Substitutions in a minibinder against Hcp

The target is Hcp, the type VI secretion system tube protein, from Bacteroidota.

Target sequence: MRTFIFILLSVPSFLFSQTSAVFIKLTDAKGTPVNGDVVTRGFEKSIRALTLSNTGKNNTQLNFTMPVTGAGAALKSAMAGNEQLLNATVFVMVNGMNGTLQTSYTIKMERISVVSCSESMGCNNAMTTAVTLQATRIGWTYYTTDRAGNTTVSQKYGFDAATGKPWTNF

Starting binder sequence: SDAQIVQFLVHSAIALLNMAKQSDDLEELKRLLRKFRQVRRELKKRPAFNPGQKAAMENIDRKMKKKIEANQ

The predicted pose of the binder on its target:
Amino acid sequence: MRTFIFILLSVPSFLFSQTSAVFIKLTDAKGTPVNGDVVTRGFEKSIRALTLSNTGKNNTQLNFTMPVTGAGAALKSAMAGNEQLLNATVFVMVNGMNGTLQTSYTIKMERISVVSCSESMGCNNAMTTAVTLQATRIGWTYYTTDRAGNTTVSQKYGFDAATGKPWTNF
Amino acid sequence: SDAQIVQFLVHSAIALLNMAKQSDDLEELKRLLRKFRQVRRELKKRPAFNPGQKAAMENIDRKMKKKIEANQ
């Protein structure tokens, strides 16, 4: 704990940009988008995640909450049918210097099972749907903005649970 | 959780790399590498630190050393 606190004090706090939004584009077993309620340009009908975390062995589980929408019904149906979702992409967004949304990092997932999907009381006593997904392959892509204002990939890493090895081609 | 601590440390390591990419100051680059290696030592202690993350940390170390050599 004290060593961890020292590391926190050593890293400049401005490196931790505040997340502005999280969007999830999710494709079911049939290749059909699982639609949420997002209206943001470029992310229309995607899922709006209210919370986000990774858990499980090798960080292969994604946990998120979302508003109660038809996406919840679709995920419950997939769980009941033991259906494997094809893929998901999580977009973690920050506000850029000009106030526009910019992608901070993405999480790409393939061959996904729905571990749980249930309603719960969220923040501000609003009902939300809590979802846990298990991915066979999961990868993170981190972006940075260069001095010319171009967004470039800073670092990628992934894991393939089917092989037990890094997943690099995503 | 241990997985969440690992994610925080990985994000910290990537932030240090991003700072190094924007710097041409040799002394700053050396400080950033030292901080990165401290973060990496903490990551190695964590059960949730996976092979993909290990490969990424090796790549970051190599990139930071290369940047230092380019500015000597």
């Amino acid at each position: 704990m004290r060593t961890f606190i020292f590391i926190l004090l050593s890293v400049p706090s401005f490196l931790f940009s505040q997340t502005s939004a999280v969007f999830i584009k999710l494709t079911d077993a049939k290749g059909t988008p699982v639609n949420g309620d997002v209206v943001t340009r470029g992310f229309e009908k995607s899922i709006r995640a209210l919370t986000l975390s990774n858990t499980g062995k090798n960080n292969t589980q994604l946990n998120f909450t979302m508003p109660v929408t038809g996406a919840g019904a679709a995920l419950k149906s997939a769980m009941a049918g033991n259906e494997q979702l094809l893929n998901a992409t999580v977009f973690v967004m920050v506000n850029g210097m000009n106030g526009t949304l910019q992608t901070s990092y993405t999480i790409k997932m393939e061959r996904i099972s729905v571990v749980s999907c249930s309603e719960s009381m969220g923040c501000n006593n609003a009902m939300t749907t809590a979802v846990t997904l298990q991915a066979t392959r999961i990868g993170w892509t981190y972006y940075t903005t260069d001095r010319a204002g171009n967004t470039t990939v800073s670092q990628k890493y992934g894991f393939d649970a089917a092989t037990g090895k890094p997943w690099t081609n995503f | 959780s241990d997985a969440q601590i690992v994610q925080f440390l990985v994000h910290s390591a990537i932030a240090l790399l991003n700072m190094a990419k924007q710097s041409d100051d040799l002394e700053e680059l050396k400080r950033l590498l030292r901080k990165f290696r401290q973060v990496r030592r903490e990551l190695k202690k964590r059960p949730a630190f996976n092979p993909g993350q290990k490969a990424a940390m090796e790549n970051i170390d190599r990139k930071m050393k290369k940047k230092i050599e380019a500015n000597q």

Every structure and outcome described here comes from computational prediction, and none has been measured.

The first variant, p.Met19Gln, has a predicted effect on target engagement that leaves it comparable to the starting design. Met19, in the binder's first helix, lies against target Leu15, whereas glutamine rests on target Pro12. The two side chains are similarly long and flexible, which may let either serve here. The starting design remains the current lead.

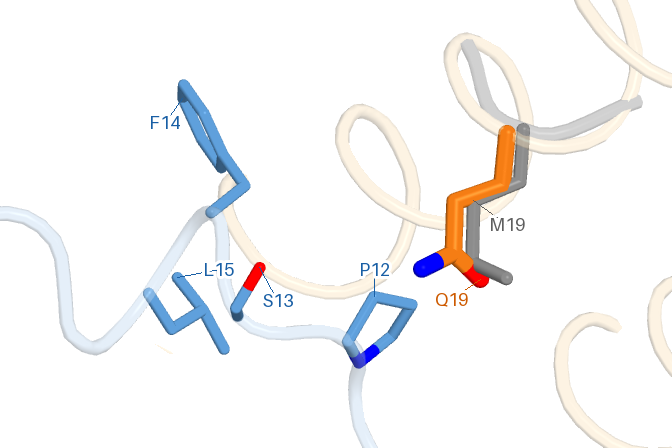
Close-up of p.Met19Gln with target Pro12, Phe14 and Leu15, showing the old side chain in gray, the new one in orange and target residues in blue. Here and below, any dashes link polar atoms that lie close in one sampled model; the text counts only contacts that most of the models share.

Following p.Ala15Gln and p.Pro51Phe, the binder is predicted to bind more weakly. Ala15, in the first helix, sits against target Leu15, and Pro51, in the third, meets target Phe159 and Pro166. The variant cannot be placed reliably on the target. Both replacements are bulkier and could crowd these contacts, but their effects cannot be separated. Neither is kept.

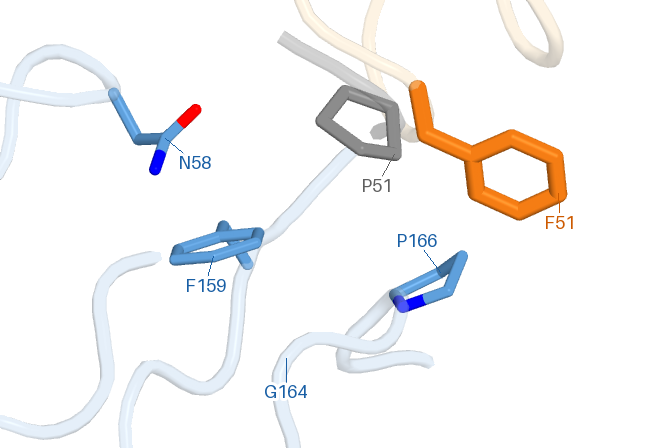
Close-up of p.Pro51Phe with target Asn58, Phe159 and Pro166.

Predicted binding by the p.Gly52Ala variant surpasses that of the current lead. Gly52, in the third helix, only grazes the target, while alanine's methyl group settles against target Phe159 and Pro166, contacts that binder Pro51 gives up. Binder Gln53 and Lys63 also gain hydrogen bonds to target Asn59 and Gln155, respectively. Alanine plausibly fills a small nonpolar space while steadying the helix. This variant becomes the current lead.

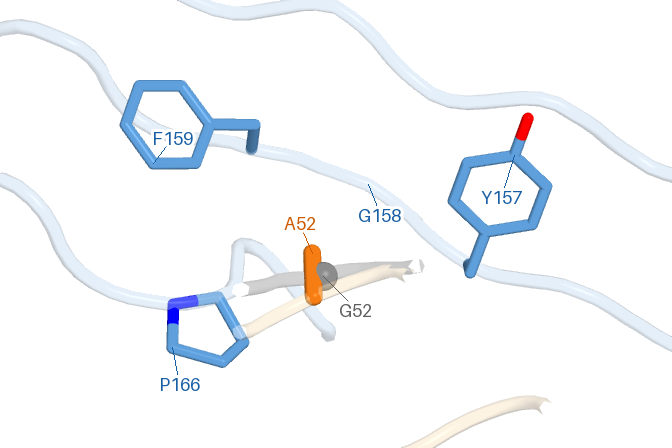
Close-up of p.Gly52Ala with target Tyr157, Gly158, Phe159 and Pro166.

The p.Lys35Tyr variant's modelled grip on the target is looser than before. Lys35, in the second helix, hydrogen-bonds to the backbone of target Ser10, but tyrosine finds no lasting partner. Binder Phe8 and Glu42 also lose contact with target Phe4 and Thr3, respectively. A rigid ring may suit this position less well than a flexible, charged chain. Lys35 stays.

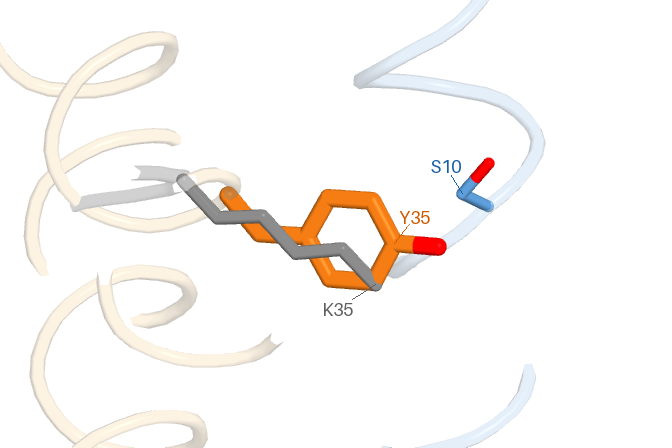
Close-up of p.Lys35Tyr with target Ser10.

Together, p.Ser1Asp and p.Met19Gln improve predicted target engagement over the current lead. Ser1, at the binder's tip, has no stable contact, and aspartate just brushes target Thr55. Gln19 lies on target Phe14 and Leu15, where methionine met Pro12 and Leu15, and binder Leu17 and Lys21 now rest against target Ser154. Aspartate can stabilize the start of a helix, and p.Met19Gln alone changed little earlier, but Asp1 is not tested separately. Both substitutions are carried forward.

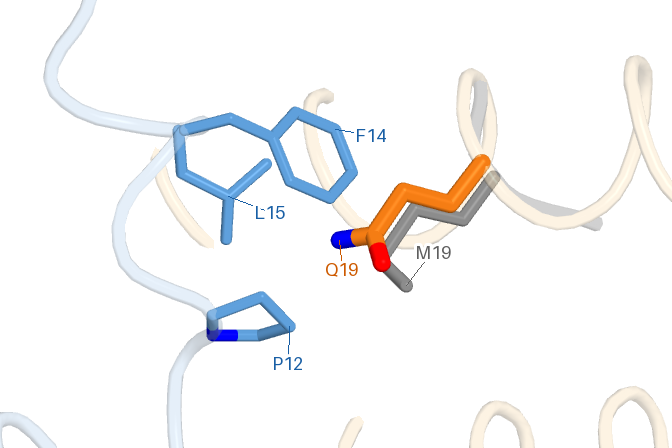
Close-up of p.Met19Gln with target Pro12, Phe14 and Leu15.

With p.Ser23Asp and p.Ala56Asn, the binder is expected to bind far more weakly. Ser23, in a loop, skims target Arg147, while Ala56, in the third helix, nestles against target Gln155 and Tyr157. No dependable bound structure emerges. Asparagine is larger than alanine and less favorable in a helix, so it may fit poorly, though the aspartate could also contribute. The current lead is unchanged.

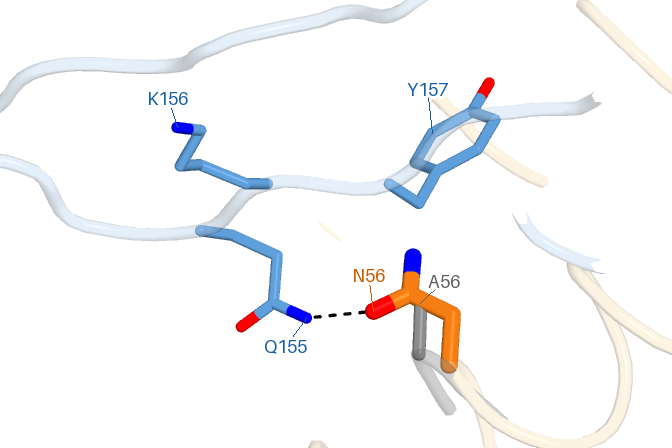
Close-up of p.Ala56Asn with target Gln155, Lys156 and Tyr157.

Computed binding by the variant carrying p.Ile14Val and p.Asn59Gln far exceeds that of the current lead. In the first helix, Val14 keeps isoleucine's packing against target Tyr142 and Gln155. In the third, Gln59 keeps asparagine's hydrogen bond to target Gln155. The binder also loses its salt bridge from Asp24 to target Arg147, so the contacts do not explain the gain. A shorter nonpolar chain and a longer amide may simply fit better around Gln155. The pair enters the current lead, with the credit undivided.

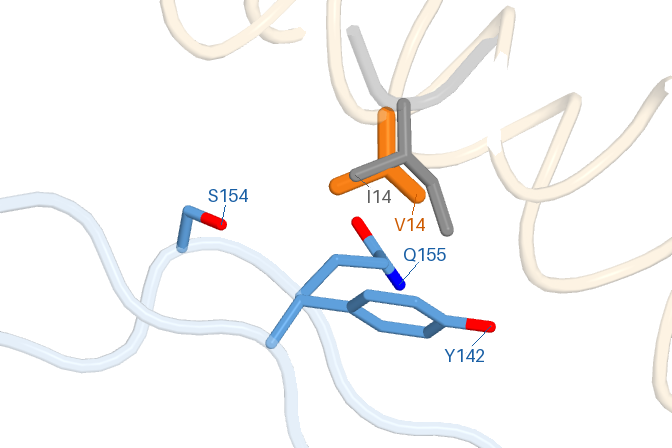
Close-up of p.Ile14Val with target Tyr142, Ser154 and Gln155.

After p.Phe8Tyr and p.Asn18Val, both in the first helix, the predicted grip loosens. Phe8 lies against target Phe16, whereas tyrosine meets target Leu8 and hydrogen-bonds to its backbone. Asn18 hydrogen-bonds to target Ser154 and the backbone of target Tyr143, which valine's hydrocarbon side chain cannot do, and Val18 makes only glancing contact. Losing those bonds is a plausible cause, although the tyrosine may share responsibility. Both are dropped.

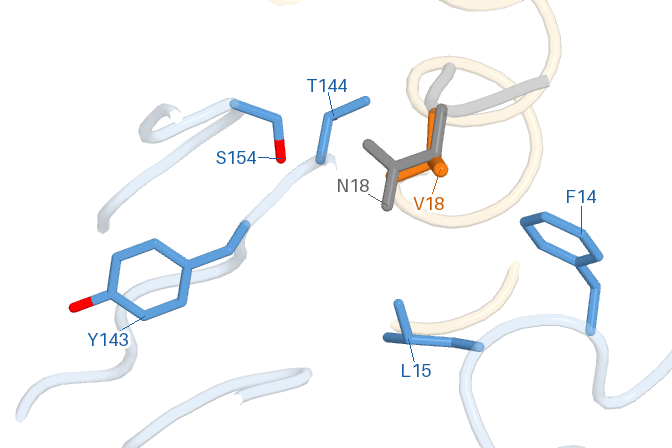
Close-up of p.Asn18Val with target Tyr143, Thr144 and Ser154.

Predicted target engagement with p.Lys35Arg is comparable to that of the current lead. Lys35 has no persistent contact in this lead. Arginine reaches target Ser10 and bonds to its backbone, and the salt bridge from binder Asp24 to target Arg147 returns. These additions bring no clear benefit, suggesting that they are peripheral and that either long, basic side chain will do. Lysine is retained.

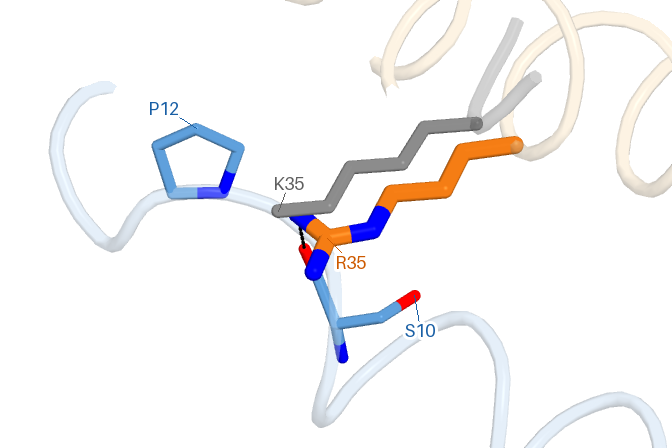
Close-up of p.Lys35Arg with target Ser10 and Pro12.

Following p.Ile5Thr and p.Val14Ala, the binder is predicted to bind much more weakly. Ile5, in the first helix, has no regular target partner, while Val14 presses against target Tyr142 and Gln155. The variant's position on the target is uncertain. Alanine may leave a gap where valine sat, although an effect of threonine on the helix cannot be excluded. Neither substitution is adopted.

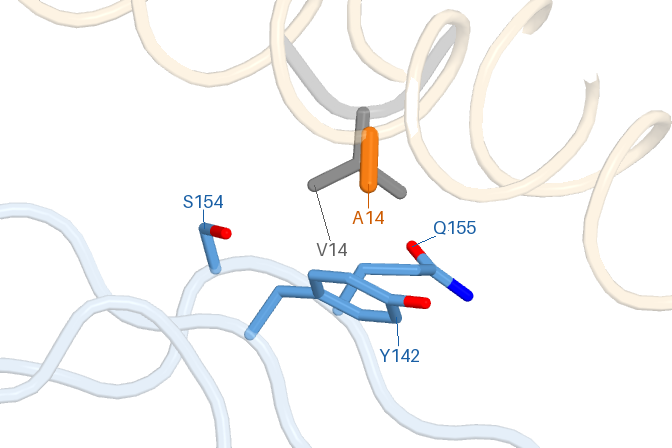
Close-up of p.Val14Ala with target Tyr142, Ser154 and Gln155.

Modelled binding by the variant with p.Lys35His and p.Ala56Asn trails the current lead by a wide margin. Neither lysine nor histidine at binder position 35 holds on to the target. Asn56 preserves alanine's contact with target Tyr157 and adds a hydrogen bond to target Gln155, while binder Leu17 leaves target Ser154. Both variants containing Asn56 fare badly, which suggests that the site prefers a small residue, though neither isolates it. The current lead stands.

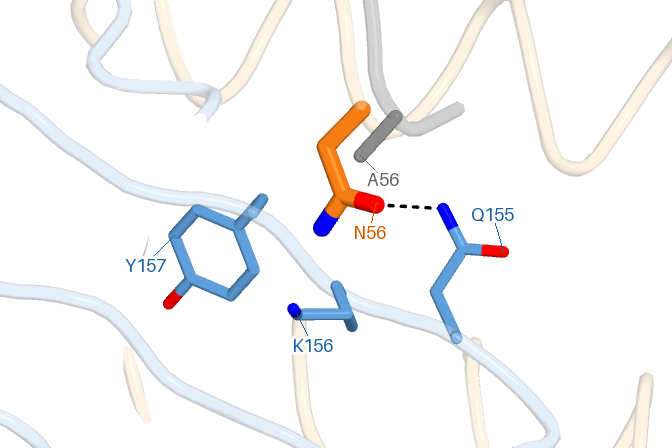
Close-up of p.Ala56Asn with target Gln155, Lys156 and Tyr157.

With p.Ile5Leu and p.Leu9Tyr, the predicted grip is about as tight as before. These first-helix positions touched target Phe4 in the starting design, but neither engages the target consistently in the current lead or in this variant. That probably explains why they tolerate these changes in shape. The substitutions are not carried forward.

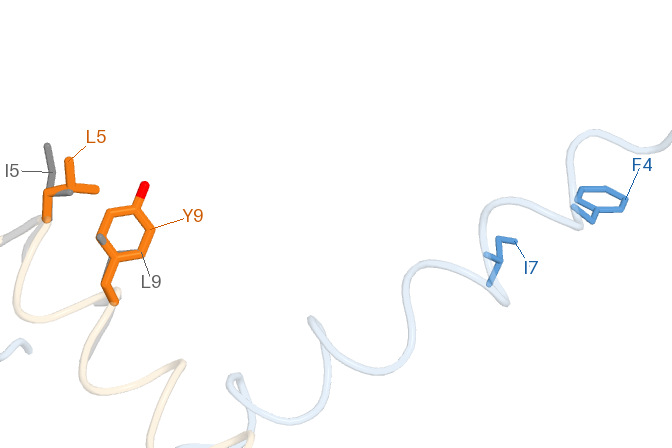
Close-up of p.Leu9Tyr and p.Ile5Leu with target Phe4 and Ile7.

The combination of p.Ala3Ser and p.Gln19Met leaves computed target engagement roughly level with the current lead. Ser3, early in the first helix, keeps alanine's backbone hydrogen bond to target Asn59 and adds a bond to the backbone of target Gly56. Met19 lies on target Pro12 and Phe14 in place of glutamine's contact with Leu15. Position 19 again appears to accept either residue, and the added bond gives no evident advantage. Ala3 and Gln19 remain.

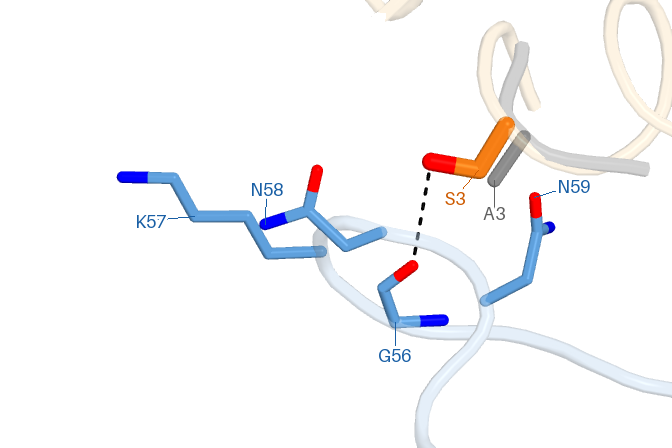
Close-up of p.Ala3Ser with target Gly56, Asn58 and Asn59.

Following p.Gln59Trp, the binder is expected to bind far more weakly. Binder Gln59 hydrogen-bonds to target Gln155, and with tryptophan in its place the prediction settles on no trustworthy complex. This lone substitution shows that the position matters. The large, rigid ring probably cannot reproduce the amide's bonding geometry and may obstruct the approach to the target strand. Glutamine is kept.

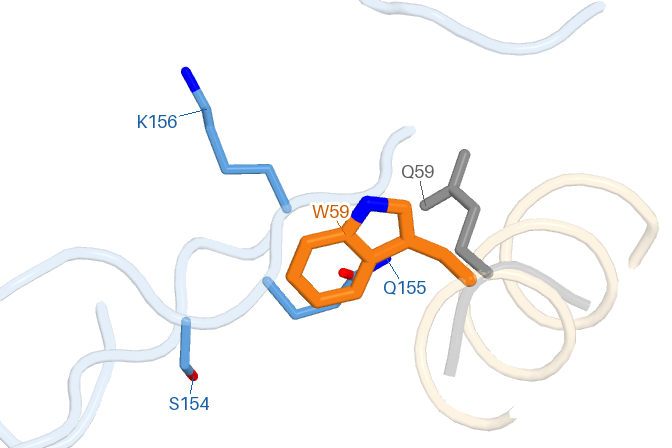
Close-up of p.Gln59Trp with target Ser154, Gln155 and Lys156.

Predicted binding by the variant with p.Gln59His and p.Ile60Leu falls far behind the current lead. Both of these third-helix residues meet target Gln155, Gln59 through a hydrogen bond and Ile60 through packing. The variant has no reliable docked arrangement. Histidine is shorter and stiffer than glutamine, and leucine branches differently from isoleucine, so either could spoil a close fit. Both are set aside.

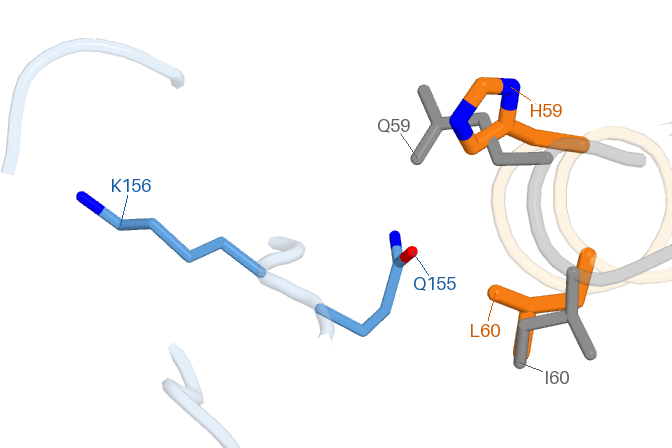
Close-up of p.Gln59His and p.Ile60Leu with target Gln155 and Lys156.

With p.Ile5Leu and p.Val14Lys, the modelled grip is much looser than before. Ile5 lacks a steady partner, whereas Val14 fits against target Tyr142 and Gln155, and the variant cannot be positioned with confidence. Since Leu5 was tolerated alongside Tyr9, lysine is the likelier cause. It would put a long, charged chain where a compact nonpolar one sits. The current lead is retained.

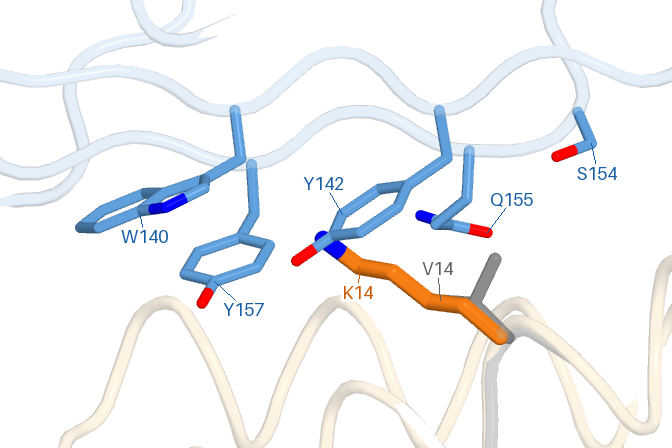
Close-up of p.Val14Lys, with the variant laid onto the current lead's pose, showing target Tyr142, Gln155 and Tyr157.

Introducing p.Ala52Tyr and p.Lys63Gly greatly reduces predicted target engagement relative to the current lead. Tyr52 extends alanine's contact with target Pro166 to Phe159 and Lys165, and bonds to the backbone of target Gly164. Gly63 gives up lysine's hydrogen bonds to target Gln155 and the Ser154 backbone, and may also weaken the third helix. Those losses could outweigh the ring's new contacts, or the ring itself could be unfavorable. Neither substitution is kept.

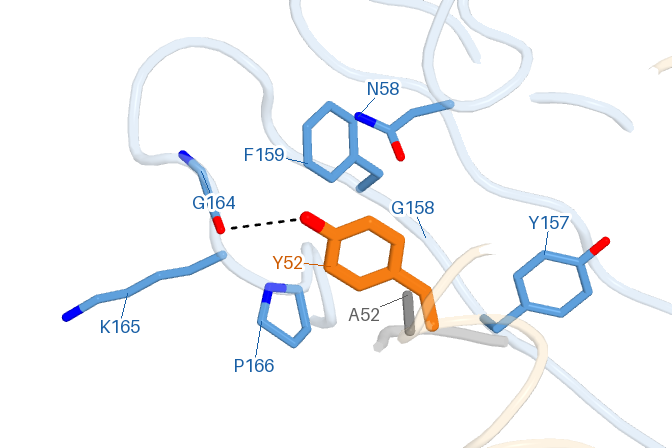
Close-up of p.Ala52Tyr with target Phe159, Gly164, Lys165 and Pro166.

After p.Gln53Trp, the binder is predicted to bind far more weakly. Gln53, in the third helix, lies on target Tyr157 and hydrogen-bonds to target Asn59. Tryptophan touches both, along with target Trp140, but loses the hydrogen bond. Farther away, binder Leu17 and Lys21 stop packing against target Ser154, although Lys21 gains a bond to its backbone. The bulky ring may shift how the binder sits. Gln53 stays.

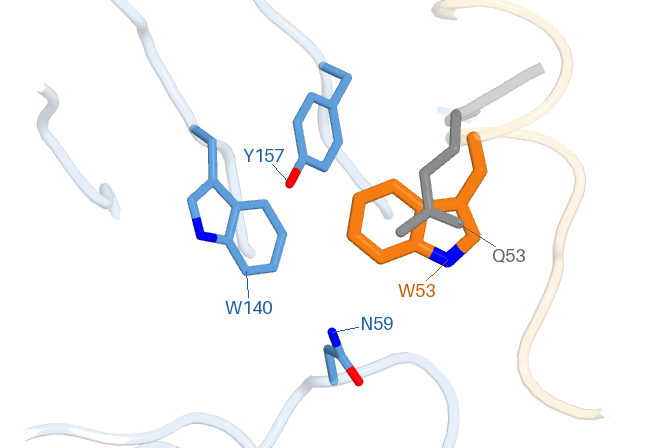
Close-up of p.Gln53Trp with target Asn59, Trp140 and Tyr157.

The best design overall carries p.Ser1Asp, p.Ile14Val, p.Met19Gln, p.Gly52Ala and p.Asn59Gln. It is predicted to bind far better than the starting design, and its interface is modelled with confidence.

Final binder sequence: DDAQIVQFLVHSAVALLNQAKQSDDLEELKRLLRKFRQVRRELKKRPAFNPAQKAAMEQIDRKMKKKIEANQ

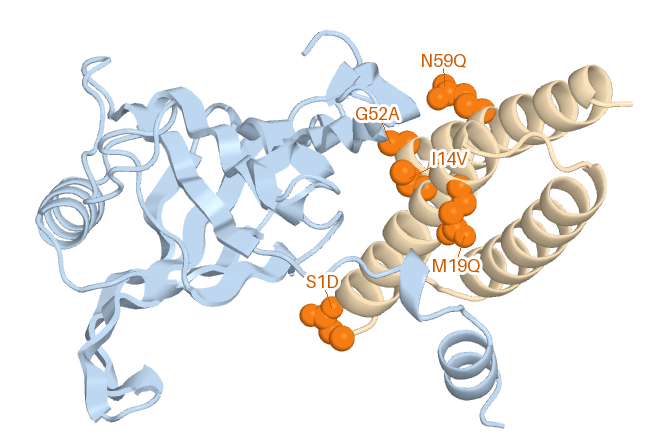
The whole final complex, with the target in pale blue, the binder in pale orange and side chains that differ from the start as orange spheres.

The predictions favor a binder whose first and third helices fit closely against the target strands bearing Tyr142, Ser154, Gln155 and Tyr157. Around target Gln155, they favor a compact nonpolar valine at binder position 14 and a flexible amide, glutamine, at 59, with Ile60 packing alongside and Lys63 supplying hydrogen bonds. Binder Gln53 suits the site between target Asn59 and Tyr157, while alanine suits positions 52 and 56, against target Pro166 and Tyr157. Binder Asn18 provides polar links to target Tyr143 and Ser154. The evidence for positions 14, 18, 56, 60 and 63 comes only from paired substitutions. Binder Val10 and His11 also meet the target's tyrosines, but are never varied.

The predictions allow more freedom at binder positions 3, 5, 9 and 19, and accept lysine or arginine at 35, though tyrosine there is unfavorable. They argue against tryptophan at 53 or 59 and, less directly, against alanine or lysine at 14, asparagine at 56, and removing the hydrogen-bonding side chains at 18 and 63. Overall, they favor small adjustments of fit that preserve the central hydrogen bonds over added bulk or extra contacts at the edges.